The target is the bacterial mitomycin antibiotics/polyketide fumonisin biosynthesis protein.

Target sequence: MTELPANTSRSITEETVEMSADEKFLFDLVGFVVVRDVLSKQQLELANAAIDSLELTQSPEYFGESTALKGENRSTRLSSSGSLLELPKPFCDPFREMLAHPNTIPHLNTILGEGWRLDHGPGLIAMDKGCSGGMLHGNFDNAPYFYREGKIFTGLCVIEYLLADEGPGDGGVSVVPGSHKANLACPKKMLRWERYQEYVTEVNAKAGDAVIFTEACTHGTLPWKADHQRRAILYKYNAGHMSWGGGGMSGPLPEYWDDLTESQQAALLLPSHHSRRPKQSNGYQGLDAIKESA

Starting minibinder sequence: MELSKQQKMFFYSVAEAWYEDDEVTNSVTPEQMEELIRKGLEILVKKYGDEVDFEKIQGLIEALRGNPQLLKTLMAQYMG

Co-folded model of the target and the binder:
Amino acid sequence: MTELPANTSRSITEETVEMSADEKFLFDLVGFVVVRDVLSKQQLELANAAIDSLELTQSPEYFGESTALKGENRSTRLSSSGSLLELPKPFCDPFREMLAHPNTIPHLNTILGEGWRLDHGPGLIAMDKGCSGGMLHGNFDNAPYFYREGKIFTGLCVIEYLLADEGPGDGGVSVVPGSHKANLACPKKMLRWERYQEYVTEVNAKAGDAVIFTEACTHGTLPWKADHQRRAILYKYNAGHMSWGGGGMSGPLPEYWDDLTESQQAALLLPSHHSRRPKQSNGYQGLDAIKESA
Amino acid sequence: MELSKQQKMFFYSVAEAWYEDDEVTNSVTPEQMEELIRKGLEILVKKYGDEVDFEKIQGLIEALRGNPQLLKTLMAQYMG
């Protein structure tokens, strides 16, 4: 596959934009990078207004017996049902813009190569003050990380857009730096926050920043202690001819397809070389044919 | 893949079983998945009792049996 539609439409300069050499080094070293000031003030304000309009519900969650994961009131994360991409205008707009944000496209190009696609998301994680955290996870053998011949390869890359500050001691995103390259499974007692917490780092960032990490990196969520609600929007991407979670592999294009920019459309393309070609009928024929023959 | 509330309750119970089993590592065999499902059902019933709708979780049980790697996929999707 030598050319993907998304990449031919995205640059007046005809050059692939990439993350900086410093960011690439840090990402390879520790498994994540914080990108500052990704969202505009307008995007941030509208995204928060959209979340304010939603009915959020607590999710079931296991957080273990570790006091480090228990929030002050032991509440659980809040989320919304349905797709943020399908919210009424104008509330869908910032989430559609995050699909292929100019300030994170360079990172996706470097980490996943041209033609990357959204595997799943956007997902909302919201946490009120006193909300319990979540145990560490990641570094599974089905989402590995390699560096070879000047290129990063990874099975799944996460962009977490922050709609609210996550300052020192607030809680939120935690990571085990360098764990994306670990050859041995993380001890379960570490995952449960029972031991070895000194090797876990709280990631601090401001509203409008993005935390980008490989799923190979061991990560989790600390209990939320700030007075303001934590609001994180997660987009998970893989290489353009891969499917990790299976979402979006069949059916017609979304009804809002023509409202999207070419870069946003490219993020939603189905995996494989066949899904990168103009459709000849009402949808992705390969998968539909398989379903009919079964 | 969007799970229903009942399916999320079951998923998190199986995930709990995974976290509590020091012998099940990053790879999950079919035999280990059967044991995780069994333990997850015990946890689910202990936590939720009569609220559990077993018919609504059967599809996820079958999916996990057919592909133990799905557990890791769901963990990435639902745990952040």
């Amino acid at each position: 596959m030598t050319e993907l539609p998304a990449n031919t439409s995205r640059s007046i300069t005809e050059e692939t934009v990439e993350m900086s050499a410093d960011e690439k080094f840090l990402f390879d070293l520790v498994g994540f990078v914080v990108v500052r000031d990704v969202l505009s003030k307008q995007q941030l304000e509208l995204a928060n207004a959209a979340i304010d309009s939603l009915e959020l519900t607590q999710s079931p969650e296991y957080f273990g017996e570790s006091t480090a994961l228990k929030g002050e009131n032991r509440s659980t994360r809040l989320s919304s049902s349905g797709s943020l991409l399908e919210l009424p205008k104008p509330f869908c707009d910032p989430f559609r813009e995050m699909l292929a944000h100019p300030n994170t496209i360079p990172h996706l190009n470097t980490i996943l190569g041209e033609g990357w696609r959204l595997d799943h998301g956007p997902g909302l994680i919201a946490m009120d003050k006193g909300c319990s955290g979540g145990m560490l996870h990641g570094n599974f053998d089905n989402a590995p990380y390699f560096y070879r011949e000047g290129k990063i390869f990874t099975g799944l890359c996460v962009i977490e857009y922050l709609l609210a500050d996550e300052g020192p001691g607030d809680g939120g995103v935690s990571v085990v730096p360098g764990s994306h390259k670990a050859n041995l499974a993380c001890p379960k007692k570490m995952l449960r926050w029972e031991r070895y917490q000194e090797y876990v780092t709280e990631v601090n960032a401001k509203a409008g920043d993005a935390v980008i990490f490989t799923e190979a990196c061991t990560h989790g969520t600390l209990p939320w202690k700030a007075d303001h609600q934590r609001r994180a929007i997660l987009y998970k991407y893989n290489a353009g001819h891969m499917s990790w979670g299976g979402g979006g592999m069949s059916g017609p294009l979304p009804e809002y397809w023509d409202d999207l920019t070419e870069s946003q459309q490219a993020a939603l393309l189905l995996p494989s070389h066949h899904s990168r070609r103009p459709k000849q009928s009402n949808g992705y024929q390969g998968l539909d044919a398989i379903k009919e023959s079964a | 893949m969007e799970l229903s509330k009942q399916q999320k309750m079951f998923f998190y119970s199986v995930a709990e079983a995974w976290y509590e089993d020091d012998e099940v590592t990053n790879s999950v065999t079919p035999e280990q998945m059967e044991e995780l499902i069994r333990k997850g059902l015990e946890i689910l019933v202990k936590k939720y009792g009569d609220e559990v709708d077993f018919e609504k979780i059967q599809g996820l049980i079958e999916a996990l049996r057919g592909n133990p790697q799905l557990l890791k996929t769901l963990m990435a999707q639902y745990m952040g």

All structures and changes in binding described here are computed predictions, not measurements.

## Round 1: E16W + Q77D

E16W + Q77D leaves predicted binding unchanged. In binder helix 1, Trp16 rests against target Tyr62 as glutamate did, so the larger ring finds no new partner. In helix 4, Asp77 stays against target His120 and adds a hydrogen bond to it, but the backbone of binder Gly80 loses its bond to target His219. These effects may cancel, and the starting design remains the baseline.

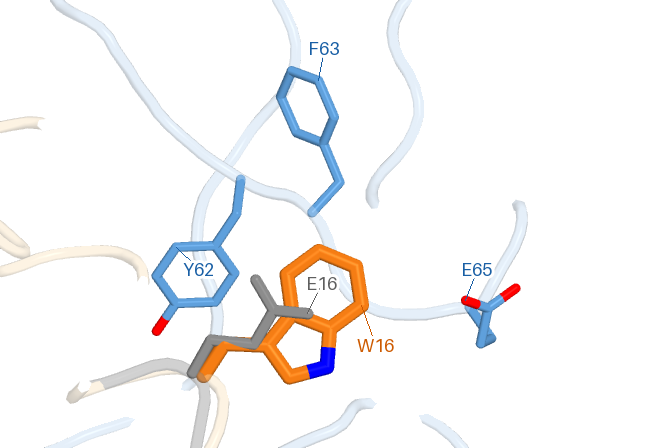
E16W beside target Tyr62, Phe63 and Glu65, with the old side chain in gray, the new one in orange and target residues in blue. Here and below, any dashes link polar atoms that lie close in one sampled model; some don't hold up in repeat predictions, and the text doesn't count them.

## Round 2: Y48K

Y48K brings a large predicted loss. Binder Tyr48, in helix 2, only grazes target Pro60, yet the lysine variant cannot be placed reliably on the target. So slight a contact does not explain the result. The ring may support the binder's own fold in a way that a flexible, charged side chain cannot. Tyrosine stays.

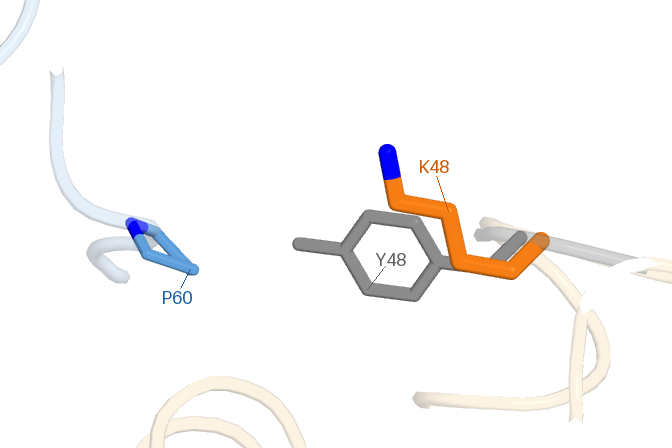
Y48K near target Pro60, with the variant laid onto the baseline's pose.

## Round 3: V24Y

With V24Y, the modelled interaction holds steady. This binder loop residue hydrogen-bonds to target Lys188 through its backbone, which probably explains why either side chain serves. Binder Asp22 also comes into contact with that lysine, without evident benefit, and the mutation is not kept.

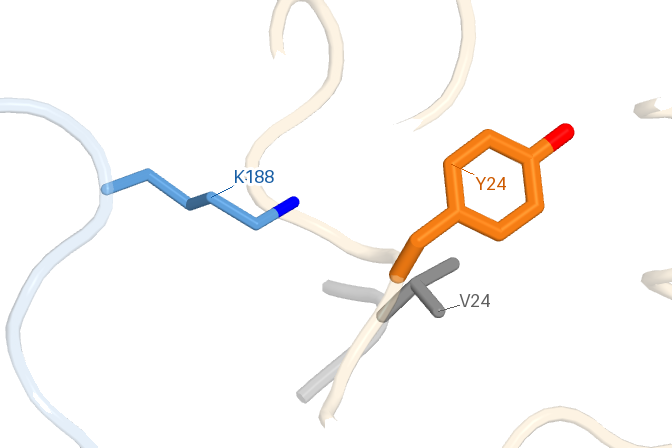
V24Y next to target Lys188.

## Round 4: Y12F + E20S

The Y12F + E20S variant is far inferior by the score and is dropped. In the baseline, Tyr12 of binder helix 1 lies against target Pro60 and Glu61, while Glu20 in the same helix just reaches target Arg192. The mutations remove a hydroxyl and a negative charge. The variant has no dependable pose from which to read new contacts, and neither mutation can be blamed alone.

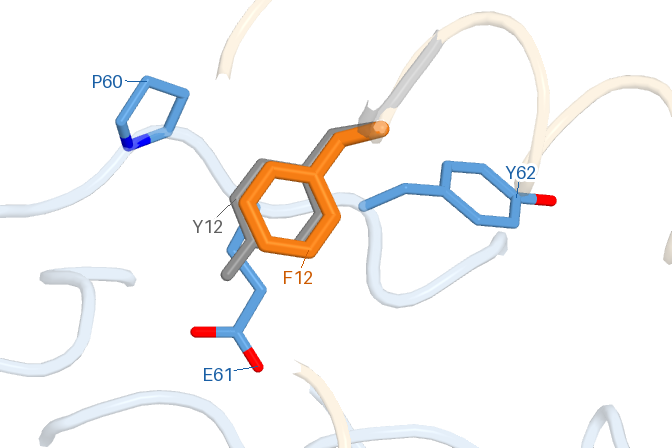
Y12F superimposed on the baseline's pose, with target Pro60, Glu61 and Tyr62.

## Round 5: E20N + K72F

E20N + K72F improves predicted binding. Binder Asn20 is as marginal to target Arg192 as glutamate was. In helix 4, Phe72 gives up lysine's salt bridge to target Asp141 but keeps the contact with target Phe140, and binder Thr73 gains a hydrogen bond to target Asn142. An aromatic ring plausibly suits Phe140 better than lysine's flexible chain, although the two mutations are not tested separately. Both enter the new baseline.

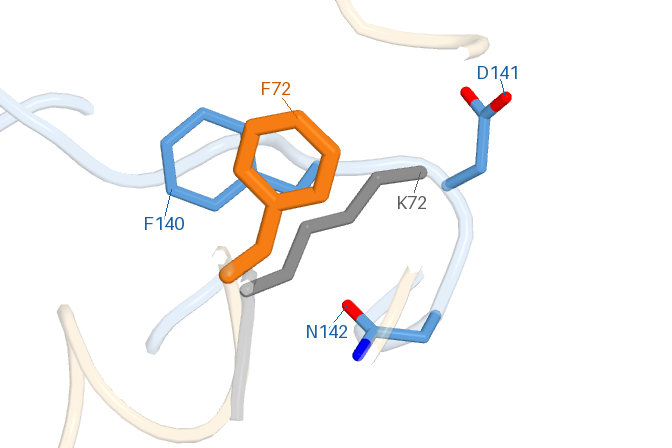
K72F with target Phe140, Asp141 and Asn142.

## Round 6: M9R + N20S

M9R + N20S yields neither a predicted gain nor a loss. In binder helix 1, Met9 has no consistent target contact in this baseline, whereas Arg9 leans on target Pro60. Binder Ser20, like asparagine, only brushes target Arg192. Serine is tolerated here, which argues against it being the sole cause of the loss in round 4. Neither mutation is carried forward.

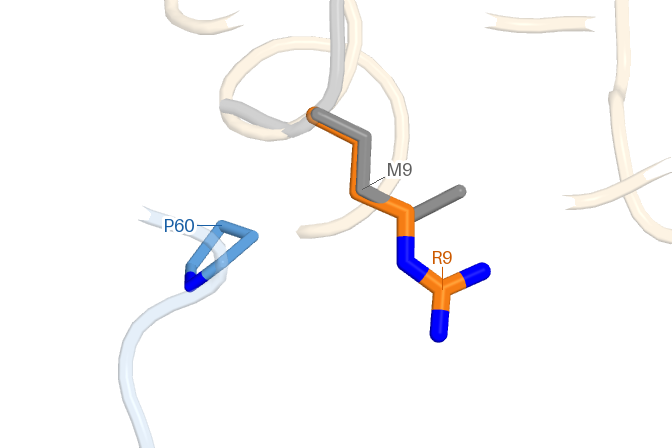
M9R alongside target Pro60.

## Round 7: F72Y

After F72Y, predicted binding is unchanged. Either ring sits against target Phe140, consistent with an aromatic contact that has no need of the hydroxyl. Binder Asn26 trades its contact with Phe140 for one with target Ala185 and a backbone-to-backbone hydrogen bond with target Asp141, while binder Ser27 loses its bond to Asp141. The baseline keeps Phe72.

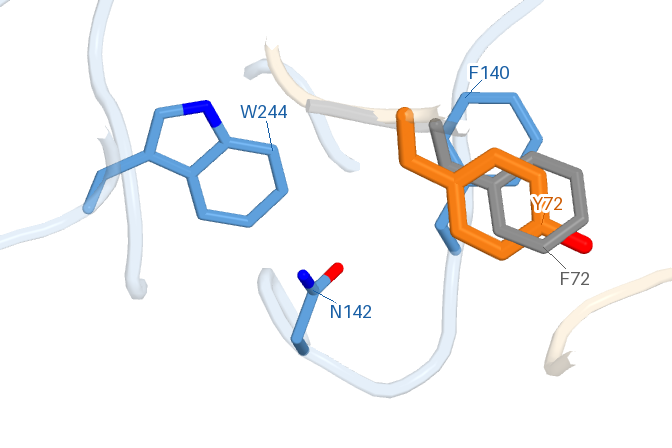
F72Y among target Phe140, Asn142 and Trp244.

## Round 8: D22N + N26H

D22N + N26H is level with the baseline by the score. In the binder loop, Asn22 replaces the salt bridge to target Arg192 with a hydrogen bond. His26 reproduces asparagine's bond to the backbone of target Asn139 and its contact with target Phe140.

Elsewhere, binder Lys8 meets target Pro60, binder Trp18 and Met75 lose touch with Phe140, and binder Thr73 loses its bond to target Asn142. The loop seems to accept other hydrogen-bonding side chains, but the pair is not adopted.

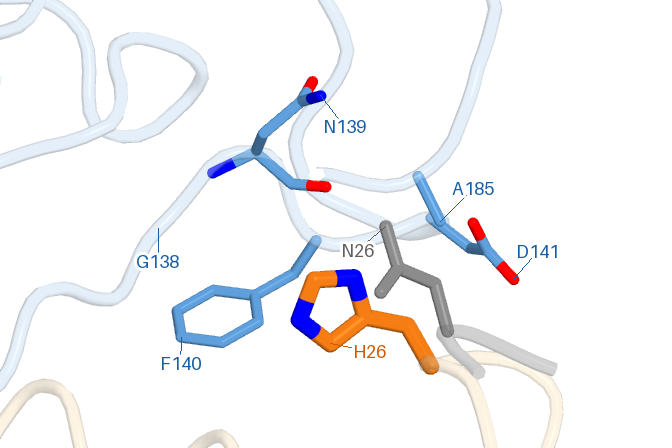
N26H with target Asn139, Phe140, Asp141 and Ala185.

## Round 9: Y19H + M75Y

Y19H + M75Y makes the modelled interaction neither stronger nor weaker. In binder helix 1, His19 preserves tyrosine's contacts with target Met135 and Leu191, its hydrogen bond to the backbone of target Leu136 and its own backbone bond to target Arg192. Both residues offer a ring with a polar group, which may be what this site needs. In helix 4, Tyr75 keeps methionine's contact with target Phe140 and also reaches target His137. The baseline stands.

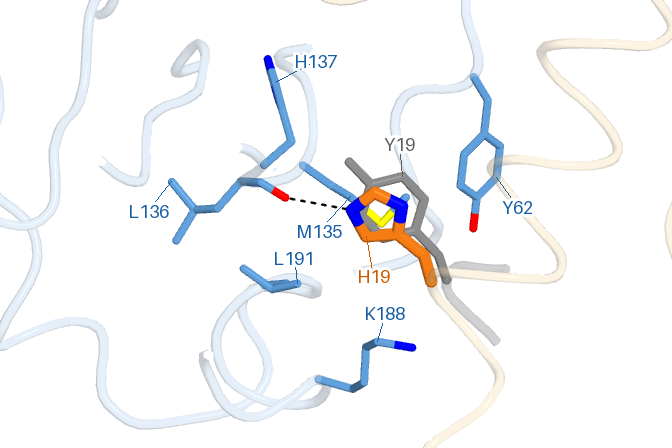
Y19H amid target Tyr62, Met135, Leu136, His137, Lys188 and Leu191.

## Round 10: W18E

With W18E, the modelled interaction gets weaker. Trp18 in binder helix 1 spans target Phe140, Lys188 and Leu191. Glutamate retains the backbone hydrogen bond to Lys188 and adds a salt bridge to it, but gives up that packing. Binder Asn26 also leaves Phe140, and binder Ser27 loses its bond to target Asp141. A charge pair apparently cannot replace the indole's broad nonpolar surface, so Trp18 stays.

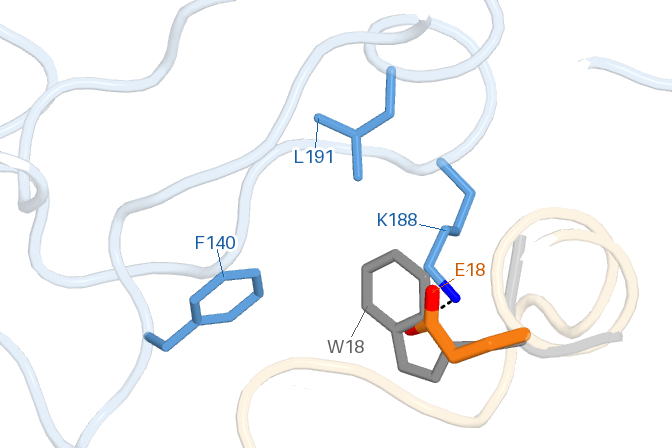
W18E facing target Phe140, Lys188 and Leu191.

## Round 11: D22E

D22E produces a predicted gain. Glu22 in the binder loop keeps the salt bridge to target Arg192 and now also lies along target Lys188. Farther along the loop, Asn26 gains a backbone-to-backbone hydrogen bond with target Asp141 and a contact with target Ala185, and binder Ser27 settles against Asp141.

The extra methylene may let the loop seat better while preserving the charge pair. Similar contacts appear in rounds 3 and 7 without benefit, however, so none is a sure explanation alone. D22E joins the baseline.

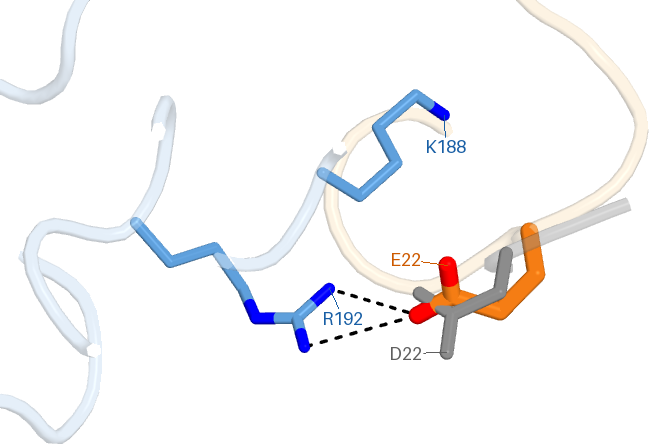
D22E with target Lys188 and Arg192.

## Round 12: Y12F + M79Y

Predicted binding is unchanged by Y12F + M79Y. Binder Phe12 still covers target Pro60 and Glu61 but lacks the hydrogen bond that Tyr12 makes to target Ser59 in this baseline. In helix 4, Tyr79 retains methionine's backbone bond to target Arg77, adds contacts with target Glu61 and His137, and bonds to the backbone of target Tyr62. Binder Glu2 also meets target Ser81.

These additions may offset the missing hydroxyl, or both changes may matter little. Either way, Y12F does not always bring the large loss of round 4. The pair is set aside.

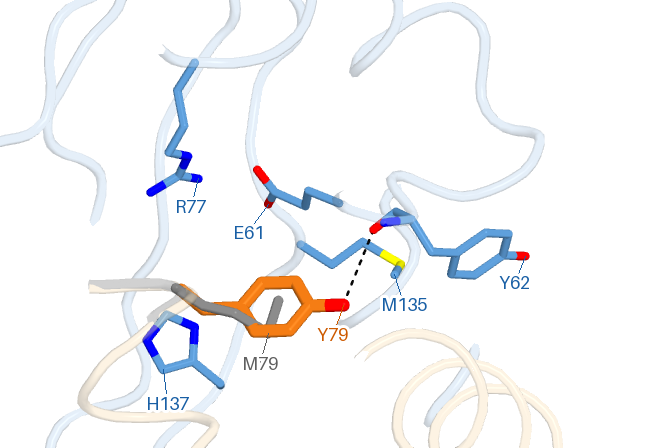
M79Y near target Glu61, Tyr62, Arg77, Met135 and His137.

## Round 13: T73I

T73I ties with the baseline by the score. Thr73 in binder helix 4 touches target Trp244 and Gly245, while isoleucine touches only Trp244. A more hydrophobic side chain appears to offer nothing extra beside this ring, and threonine is retained.

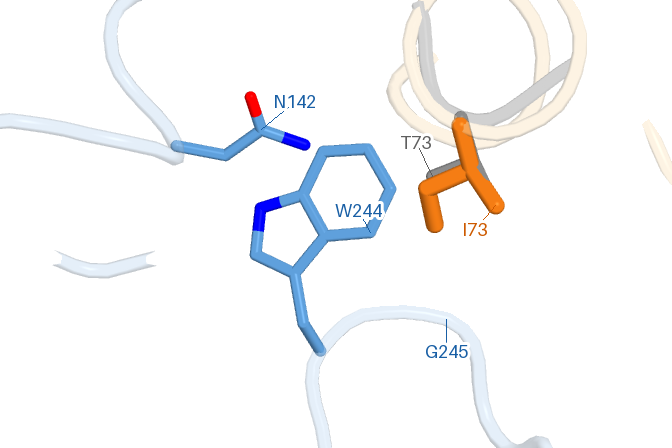
T73I beside target Asn142, Trp244 and Gly245.

## Round 14: K47R + Q77G

The modelled interaction stays about the same with K47R + Q77G. In binder helix 2, Arg47 turns lysine's glancing contact with target Tyr62 into a closer one. In helix 4, Gly77 loses glutamine's packing against target His120 and only skims that residue and target Lys236. Together with round 1, this suggests the glutamine is dispensable, though its partner mutations could be compensating. Neither change is kept.

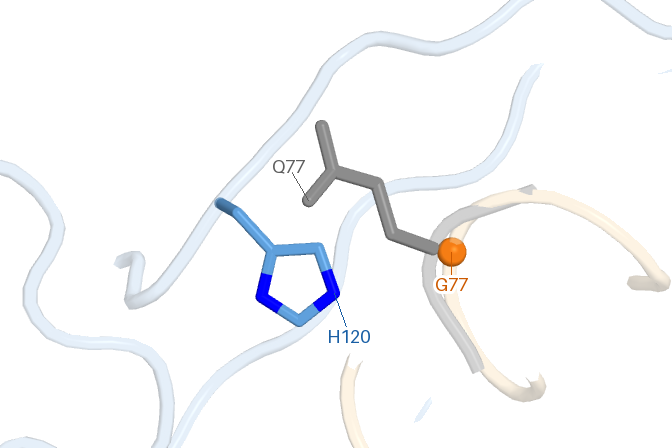
Q77G next to target His120.

## Round 15: Q69L

Q69L has no appreciable effect on predicted binding. Whether glutamine or leucine, this residue of binder helix 4 scarcely reaches target Asn142, so it probably lies too far out for its polarity to matter. The baseline keeps Gln69.

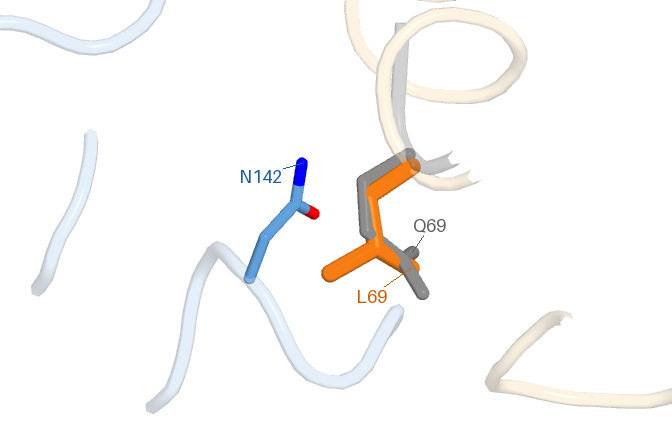
Q69L near target Asn142.

## The resulting design

The best design is the baseline from round 11, carrying E20N + D22E + K72F. It is far superior to the starting design by the score, and its interface is predicted with confidence.

Final sequence: MELSKQQKMFFYSVAEAWYNDEEVTNSVTPEQMEELIRKGLEILVKKYGDEVDFEKIQGLIEALRGNPQLLFTLMAQYMG

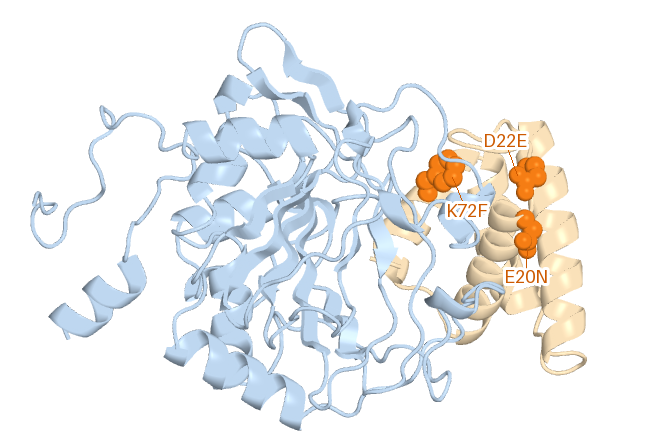
The whole final complex, with the target in pale blue, the binder in pale orange and side chains that differ from the start as orange spheres.

## What the predictions favor

The predictions favor a binder that covers target Phe140, Lys188 and Leu191 with large nonpolar surfaces and offers an acid to target Arg192. The clearest evidence is for tryptophan over glutamate at binder position 18, and glutamate over aspartate at 22. At binder position 72, phenylalanine or tyrosine suits Phe140, although the predicted gain there comes together with E20N. Positions 19 and 26 appear to suit side chains that both pack and hydrogen-bond to the target backbone: tyrosine or histidine at 19, and asparagine or histidine at 26.

Around this center, binder Met9, Tyr12 and Glu16 cover target Pro60 to Tyr62, and binder Thr73 and Ala76 meet target Trp244. Much of the rest uses the binder's backbone, with Asp21 and Val24 bonding to target Lys188, and Ala76, Met79 and Gly80 between them engaging target Arg77, His137, His219 and Lys236. Preserving the shape of these segments probably matters more than enlarging side chains, since variants with bigger residues at binder positions 16, 24, 75 and 79 bring no predicted gain.

The predictions disfavor trading the ring of binder Trp18 for a salt bridge, combining Y12F + E20S, and placing lysine at binder position 48, even though the tyrosine there hardly meets the target.